Single Replacements in a Minibinder Against the Cobalamin Biosynthesis Protein CbiX

The target was the bacterial cobalamin biosynthesis protein CbiX, or possibly one domain of it: MMKAVVLVAHGSRREASNEEVRSMARQMAERSGRPVVAAFLELAEPSIPDGIVQVIDAGADEVVVVPHFLSAGRHVSEDIPAEVERARALRPDARIRLADYLGRSERLLDALLELADAG

The binder was a minibinder of 94 residues, which began as: SEENAEFIIRLFANAIEKGVKGNKRVSAKNLSKAERKRIIDEVIAAAKKAFPGVKVLPDGLAIFKDKDGKSRFINVWFDPEKDRLVFFSNAEKR

Predicted complex (target, then binder):
Amino acid sequence: MMKAVVLVAHGSRREASNEEVRSMARQMAERSGRPVVAAFLELAEPSIPDGIVQVIDAGADEVVVVPHFLSAGRHVSEDIPAEVERARALRPDARIRLADYLGRSERLLDALLELADAG
Amino acid sequence: SEENAEFIIRLFANAIEKGVKGNKRVSAKNLSKAERKRIIDEVIAAAKKAFPGVKVLPDGLAIFKDKDGKSRFINVWFDPEKDRLVFFSNAEKR
Repeated sequence: MMKAVVLVAHGSRREASNEEVRSMARQMAERSGRPVVAAFLELAEPSIPDGIVQVIDAGADEVVVVPHFLSAGRHVSEDIPAEVERARALRPDARIRLADYLGRSERLLDALLELADAG
Repeated sequence: SEENAEFIIRLFANAIEKGVKGNKRVSAKNLSKAERKRIIDEVIAAAKKAFPGVKVLPDGLAIFKDKDGKSRFINVWFDPEKDRLVFFSNAEKR
């Protein structure tokens, strides 16, 4: 069973920002042993539905969508769920799960304190 | 150099052909940008040759079925922070 991750970010006209997200996806894959691809709400490719469909069509048995967002604004509460529903409509038999966004992880608090204590 | 590029291609391709799990990391110190791209492309091509039906995704990712029908993947990419090429497959490390 292959469980893939789609790491979702907003997307940016600044390509260095998009490449940071893609680099994070590669590192997540290396650490977890799962394929991970980056996908974007706008301004960068692939789009969220395209990223999800690509991993499904490549043979993933399950896709978990993980929003790389620190707070629950309109994108997290409305736009990303809508994009995931578009992917479900394109692949009705696929196993697609939308995870909580990054800001919901208690580990984020530890990371922030670690940064505050560095140096 | 092109000799270094050919060695790295063979190293990564051999791991694909043998179905070896794990990670390989090699220095890119003496590789041009064009050589790094060529290595990634040739490694993906080796995956296509070794496993019919391999699906190529962006950014050096390829997903395929092994001989036992299990889903596998490889990633091959350039890490600019550490100046190295990275190859991993079925990377189940935690």

The site on CbiX combined several kinds of surface. One helix offered the target's Arg22, Arg26, Ala29 and Glu30, a charged face with a small nonpolar patch. The loop after it contributed Gly33, Arg34 and Pro35, and led into a strand with Val36 and Val37. Met2 lay on another strand. A second helix supplied Gln54, Val55, Asp57 and Ala58, and nearby loops added Pro46, Gly59 and Asp61.

The starting binder met this site mostly through its strands. Its Arg25 formed a salt bridge with the target's Glu30, and its Asp59 formed one with the target's Arg26. Binder Leu57 and Ile63 covered nonpolar parts of the site, Phe73 lay against Met2 and the Gly33-Arg34-Pro35 loop, and Trp77 and Phe88 rested on the charged helix. All structures and all shifts in binding described here were computed, not measured, and whether any of these proteins binds CbiX is unknown. Each variant was compared with the parent, the best design up to that point.

Incorporating p.Leu61Ile, on the binder's third strand, was predicted to boost affinity. In the parent, Leu61 rested against the target's Pro35. Ile61 left that residue and only grazed the target's Val36 and Val37. Both side chains are nonpolar and similar in size, and such slight contacts did not account for the gain. The variant became the parent.

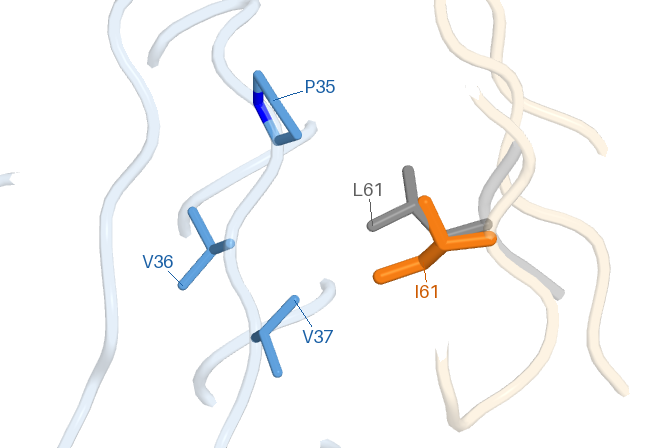
Binder p.Leu61Ile (old side chain gray, new one orange) near the target's Pro35, Val36 and Val37 (blue). These views use one predicted model apiece and draw its polar contacts as dashes; the text counts only contacts that most of the models share.

Introducing p.Phe88Gln into the binder's fifth strand decreased its predicted affinity for the target. Phe88 had lain against the target's Glu30 and Gly33, whereas Gln88 kept only the Glu30 contact. Elsewhere, binder Asn23 lost a hydrogen bond to Glu30, and binder Asp59 lost its contact with Arg22. The likely cost was the exchange of an aromatic ring for a polar chain. The parent was retained.

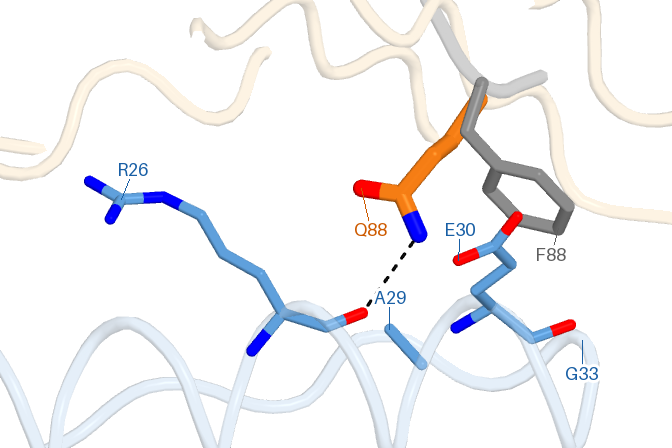
Binder p.Phe88Gln near the target's Arg26, Ala29, Glu30 and Gly33.

For p.Phe88Ala, at the same position, predicted binding to the target was far lower. This replacement cut the aromatic side chain back to a single methyl group. The model did not settle on a dependable arrangement for the variant, so its contacts could not be compared with those of Phe88. The loss of most of the side chain's nonpolar bulk was a plausible cause. The parent stayed in place.

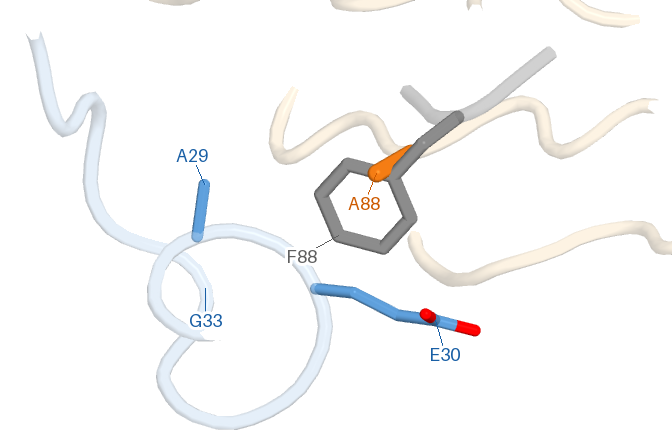
Binder p.Phe88Ala near the target's Ala29, Glu30 and Gly33.

As a result of p.Phe73Met, on the binder's fourth strand, computed affinity decreased. Phe73 had touched the target's Ala29, Gly33, Arg34 and Pro35. Met73 kept the first three but lost Pro35, and binder Leu57 lost its contact with the target's Ala58. A new salt bridge between binder Lys65 and the target's Asp61 did not offset the change. Methionine is nonpolar but has no ring, which may be why it served less well beside proline. The variant was set aside.

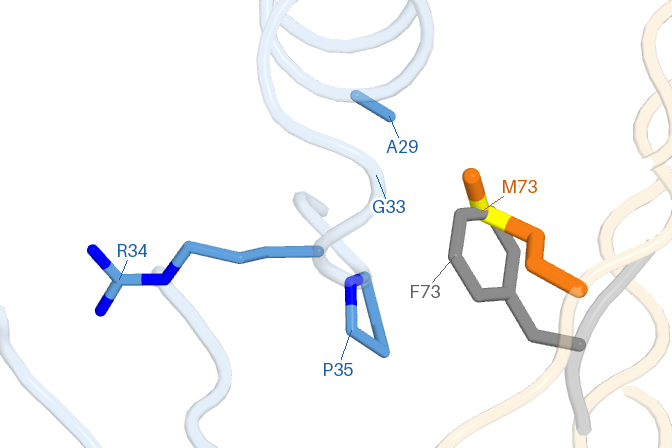
Binder p.Phe73Met near the target's Ala29, Gly33, Arg34 and Pro35.

My read on p.Asn90His, in a loop near the end of the binder, was probably no real difference in predicted affinity. Asn90 made a hydrogen bond to the backbone of the target's Gly33 and lay against that residue. His90 did both as well. Both side chains are polar and can form hydrogen bonds, consistent with the even result. The parent was unchanged.

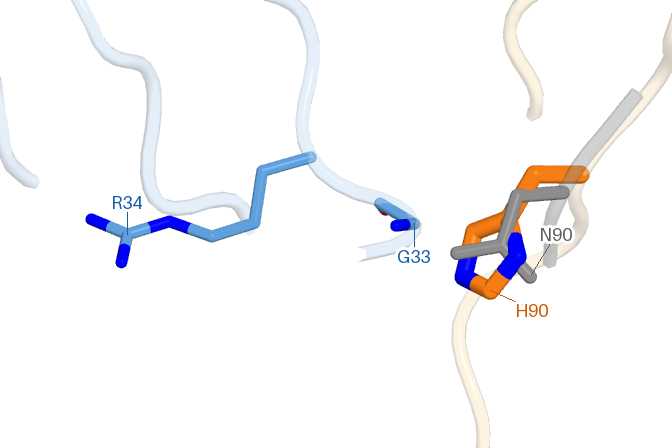
Binder p.Asn90His near the target's Gly33 and Arg34.

Against the target, p.Ser71Lys made for a better binder, as predicted. Ser71, on the binder's fourth strand, had only brushed the target's Met2. Lys71 lay against Met2 and Gly59, formed a hydrogen bond to the backbone of Gly59, and made a salt bridge with the target's Asp61. The longer, positively charged chain probably suited this acidic spot. The variant became the parent.

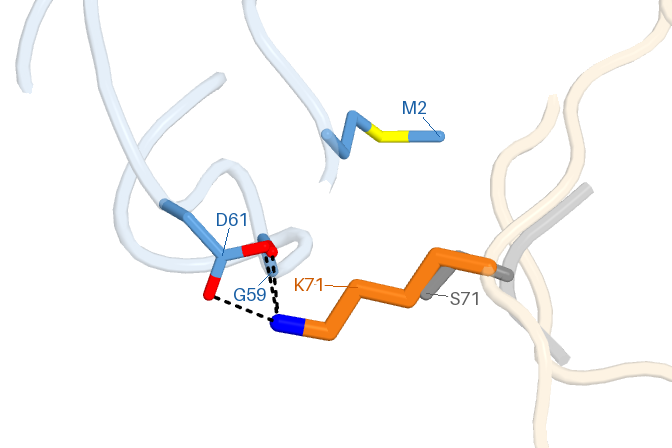
Binder p.Ser71Lys near the target's Met2, Gly59 and Asp61.

Incorporating p.Asn75Gln, also on the fourth strand, was predicted to boost affinity by a large margin. Asn75 had made only marginal contact with the target's Arg26. Gln75, longer by one methylene group and still polar, touched Arg26 and Ala29 just as lightly. Meanwhile, binder Asp59 lost its contact and salt bridge with the target's Arg22. The listed contacts therefore did not explain the size of the gain. The variant became the parent.

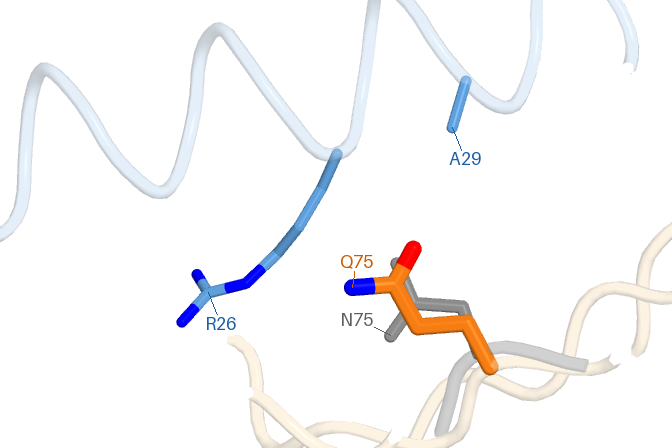
Binder p.Asn75Gln near the target's Arg26 and Ala29.

Introducing p.Asp59Trp into a binder loop decreased its modelled affinity for the target. Asp59 had formed a salt bridge with the target's Arg26. Trp59 instead lay against Val37, Pro46 and Gln54 of the target. Binder Gln75 gained a hydrogen bond to the backbone of Arg26, but binder Leu57, Pro58 and Trp77 each lost a contact. Giving up a negative charge beside arginine was a probable cost, and the new nonpolar contacts did not make up for it. The parent was kept.

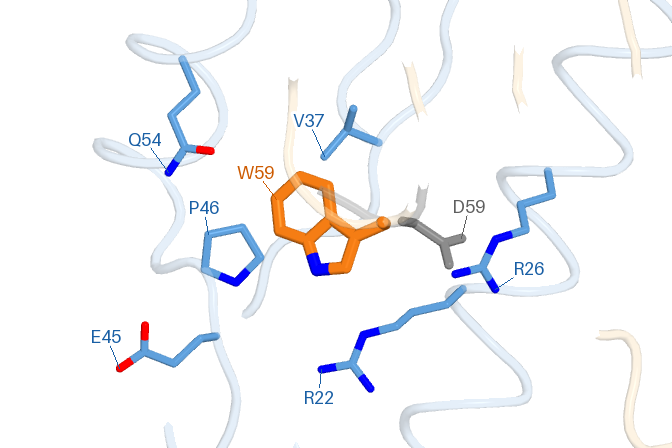
Binder p.Asp59Trp near the target's Arg22, Arg26, Val37, Glu45, Pro46 and Gln54.

For p.Glu3Ala, in the binder's first helix, predicted binding to the target was steady. Neither Glu3 nor Ala3 had a lasting contact with CbiX. The replacement removed a negative charge and most of a side chain, but it did so away from the interface, which probably explains the small effect. The parent remained as it was.

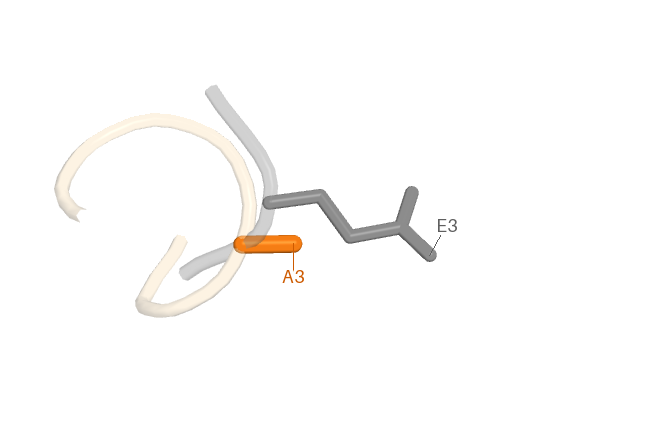
Binder p.Glu3Ala, with no target residue close enough to be drawn.

As a result of p.Phe88Tyr, predicted affinity held. Phe88 had touched the target's Glu30 and Gly33, and Tyr88 kept only Glu30. That was also the one contact Gln88 had retained, yet the glutamine variant had been predicted to bind less well. The difference suggested that the aromatic ring, which tyrosine preserves, mattered more here than the contact with Gly33. The parent was not replaced.

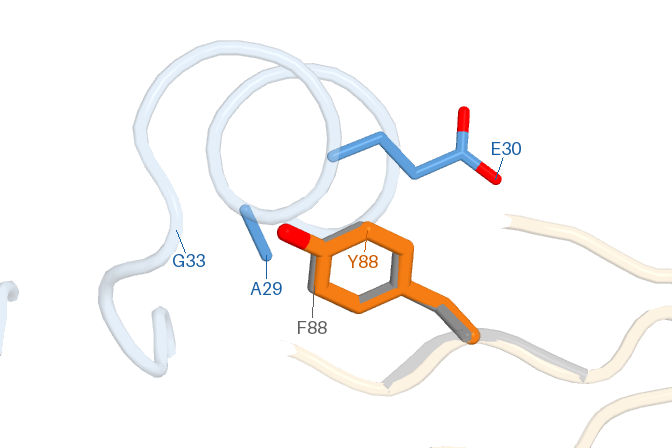
Binder p.Phe88Tyr near the target's Ala29, Glu30 and Gly33.

My read on p.Trp77Glu, on the binder's fourth strand, was probably a large loss in predicted affinity. Trp77 had lain across the target's Arg26 and Glu30. No trustworthy bound arrangement emerged for the Glu77 variant, so its contacts could not be judged. The replacement removed a broad aromatic surface and placed a negative charge where the target's Glu30 had been in contact, a likely source of repulsion. The parent was retained.

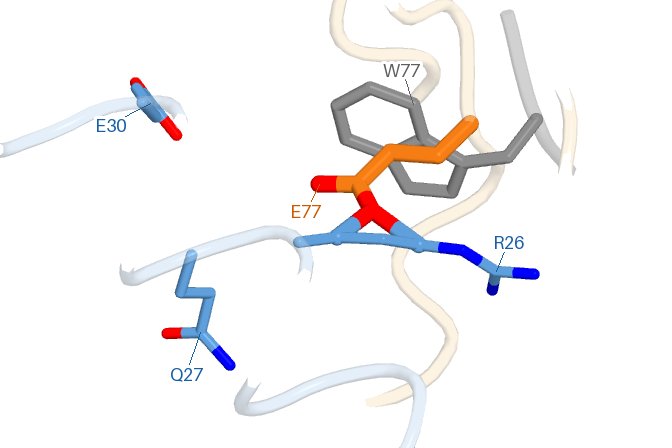
Binder p.Trp77Glu near the target's Arg26, Gln27 and Glu30.

Against the target, p.Val54Ala made for an unchanged binder, by prediction. Position 54 sits in a binder loop, and neither Val54 nor Ala54 maintained any contact with CbiX. Trimming a nonpolar side chain that did not meet the target would be expected to matter little for direct recognition. The parent stayed as it was.

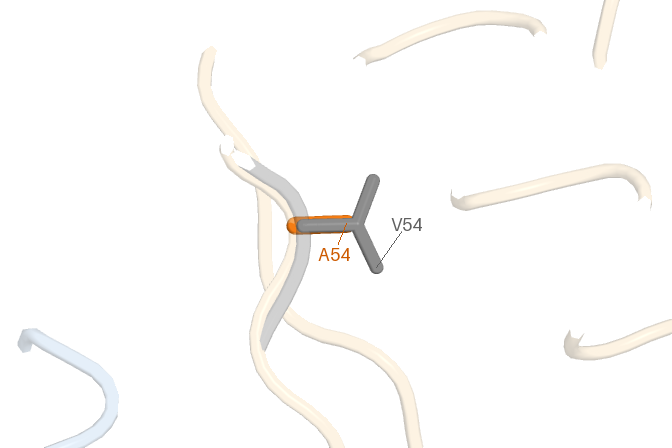
Binder p.Val54Ala, with no target residue close enough to be drawn.

Incorporating p.Phe73Asn was predicted to reduce affinity severely. Phe73 had covered the target's Ala29, Gly33, Arg34 and Pro35. Asn73 touched only Pro35 and made a hydrogen bond to the backbone of Gly33. Binder Phe88 also lost its contact with Glu30, and binder Pro58 lost Pro46. A small polar side chain probably could not replace the nonpolar bulk of phenylalanine, even with a new hydrogen bond. The variant was not carried forward.

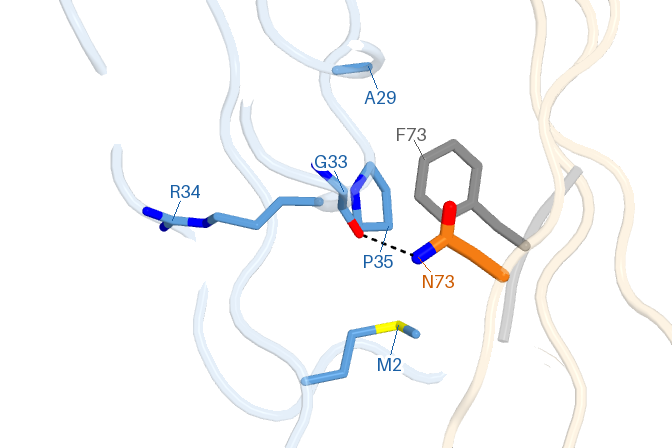
Binder p.Phe73Asn near the target's Met2, Ala29, Gly33, Arg34 and Pro35.

Introducing p.Lys71Ala into the binder greatly decreased its predicted affinity for the target. Lys71 had touched Met2 and Gly59, formed a hydrogen bond to the backbone of Gly59 and paired with the target's Asp61. Ala71 kept only the Met2 contact. The loss of the positive charge and the hydrogen bond was the probable reason, in keeping with the earlier gain from serine to lysine. The parent kept Lys71.

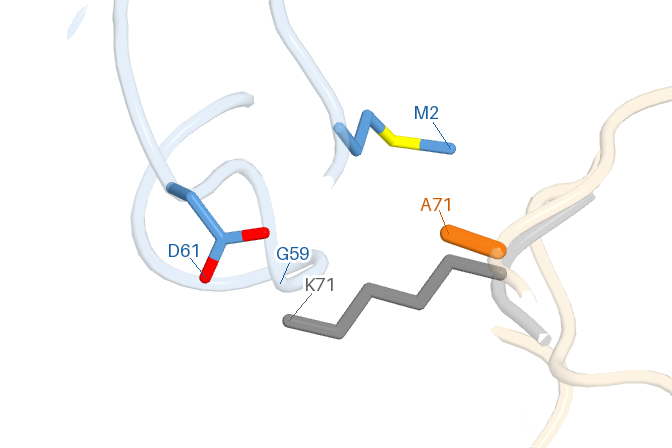
Binder p.Lys71Ala near the target's Met2, Gly59 and Asp61.

For p.Arg72Lys, the next position along the fourth strand, predicted binding to the target was steady. Arg72 had little more than a glancing contact with the target's Met2, and Lys72 had the same. The positive charge was also preserved, so little of substance changed at the interface. The parent remained in place.

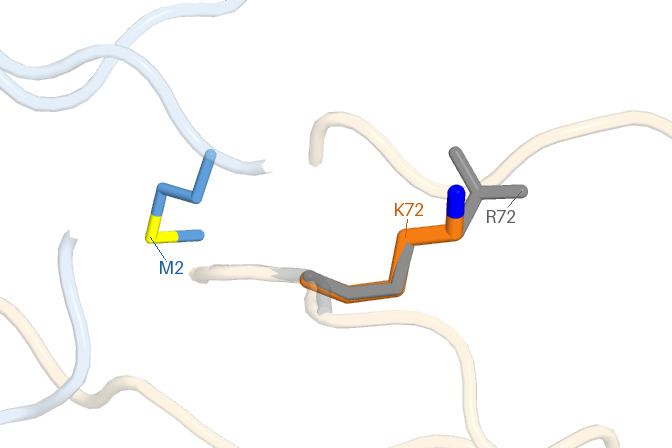
Binder p.Arg72Lys near the target's Met2.

As a result of p.Gln75Ala, predicted affinity decreased sharply. Gln75 had touched the target's Arg26 and Ala29 lightly, and Ala75 had no lasting contact. Binder Asp59 regained its contact and salt bridge with the target's Arg22, but this did not rescue the variant. Loss of a longer polar chain may have contributed, although such faint contacts did not explain so large a drop. The parent was kept.

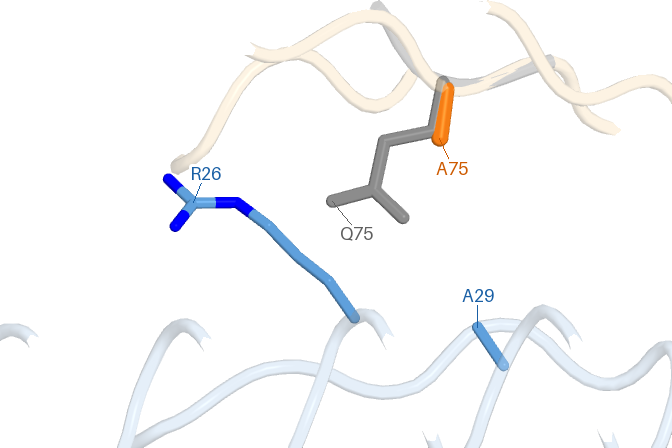
Binder p.Gln75Ala near the target's Arg26 and Ala29.

The best design overall carried p.Leu61Ile, p.Ser71Lys and p.Asn75Gln, and was predicted to bind far better than the starting binder: SEENAEFIIRLFANAIEKGVKGNKRVSAKNLSKAERKRIIDEVIAAAKKAFPGVKVLPDGIAIFKDKDGKKRFIQVWFDPEKDRLVFFSNAEKR

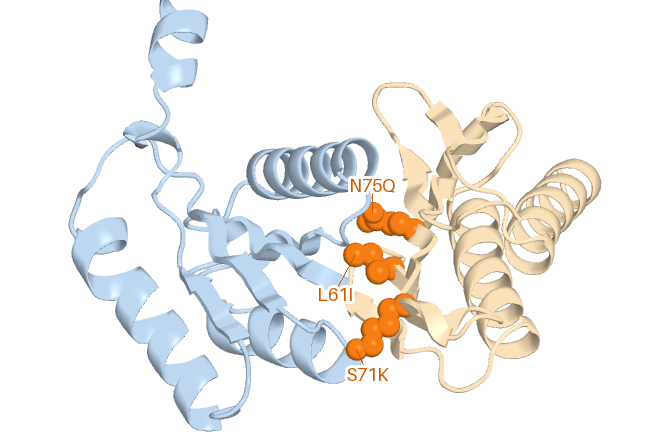
The whole complex, with CbiX in pale blue, the binder in pale orange and the side chains that differ from the start as orange spheres.

The predictions favored a binder that met this site of CbiX with aromatic bulk and well-placed charge. Against the target's Arg26-Glu30 helix and the adjoining loop, an aromatic residue was preferred at binder position 88, where phenylalanine and tyrosine were about equal, glutamine was worse and alanine far worse. Position 73 favored phenylalanine over methionine, and asparagine fared worst by a wide margin. Tryptophan was preferred at position 77, where glutamate was strongly disfavored.

Charge mattered where it faced its opposite. Lysine at position 71 suited the target's Asp61 and Gly59, and both serine and alanine were poorer there. Aspartate at position 59 suited Arg26 better than tryptophan did. Binder Arg25 paired with Glu30 throughout the final interface, but it was not tested by replacement; nor were the nonpolar contacts of Leu57 and Ile63.

Two preferences came with less explanation. Glutamine at position 75 was strongly favored over asparagine and alanine, and isoleucine at position 61 over leucine, yet their contacts were slight. Positions 3 and 54, away from the target, tolerated alanine, while position 90 accepted histidine and position 72 accepted lysine. For this target, the predictions advise against trimming or making polar the aromatic residues at the interface, and against removing a charge that pairs with the target.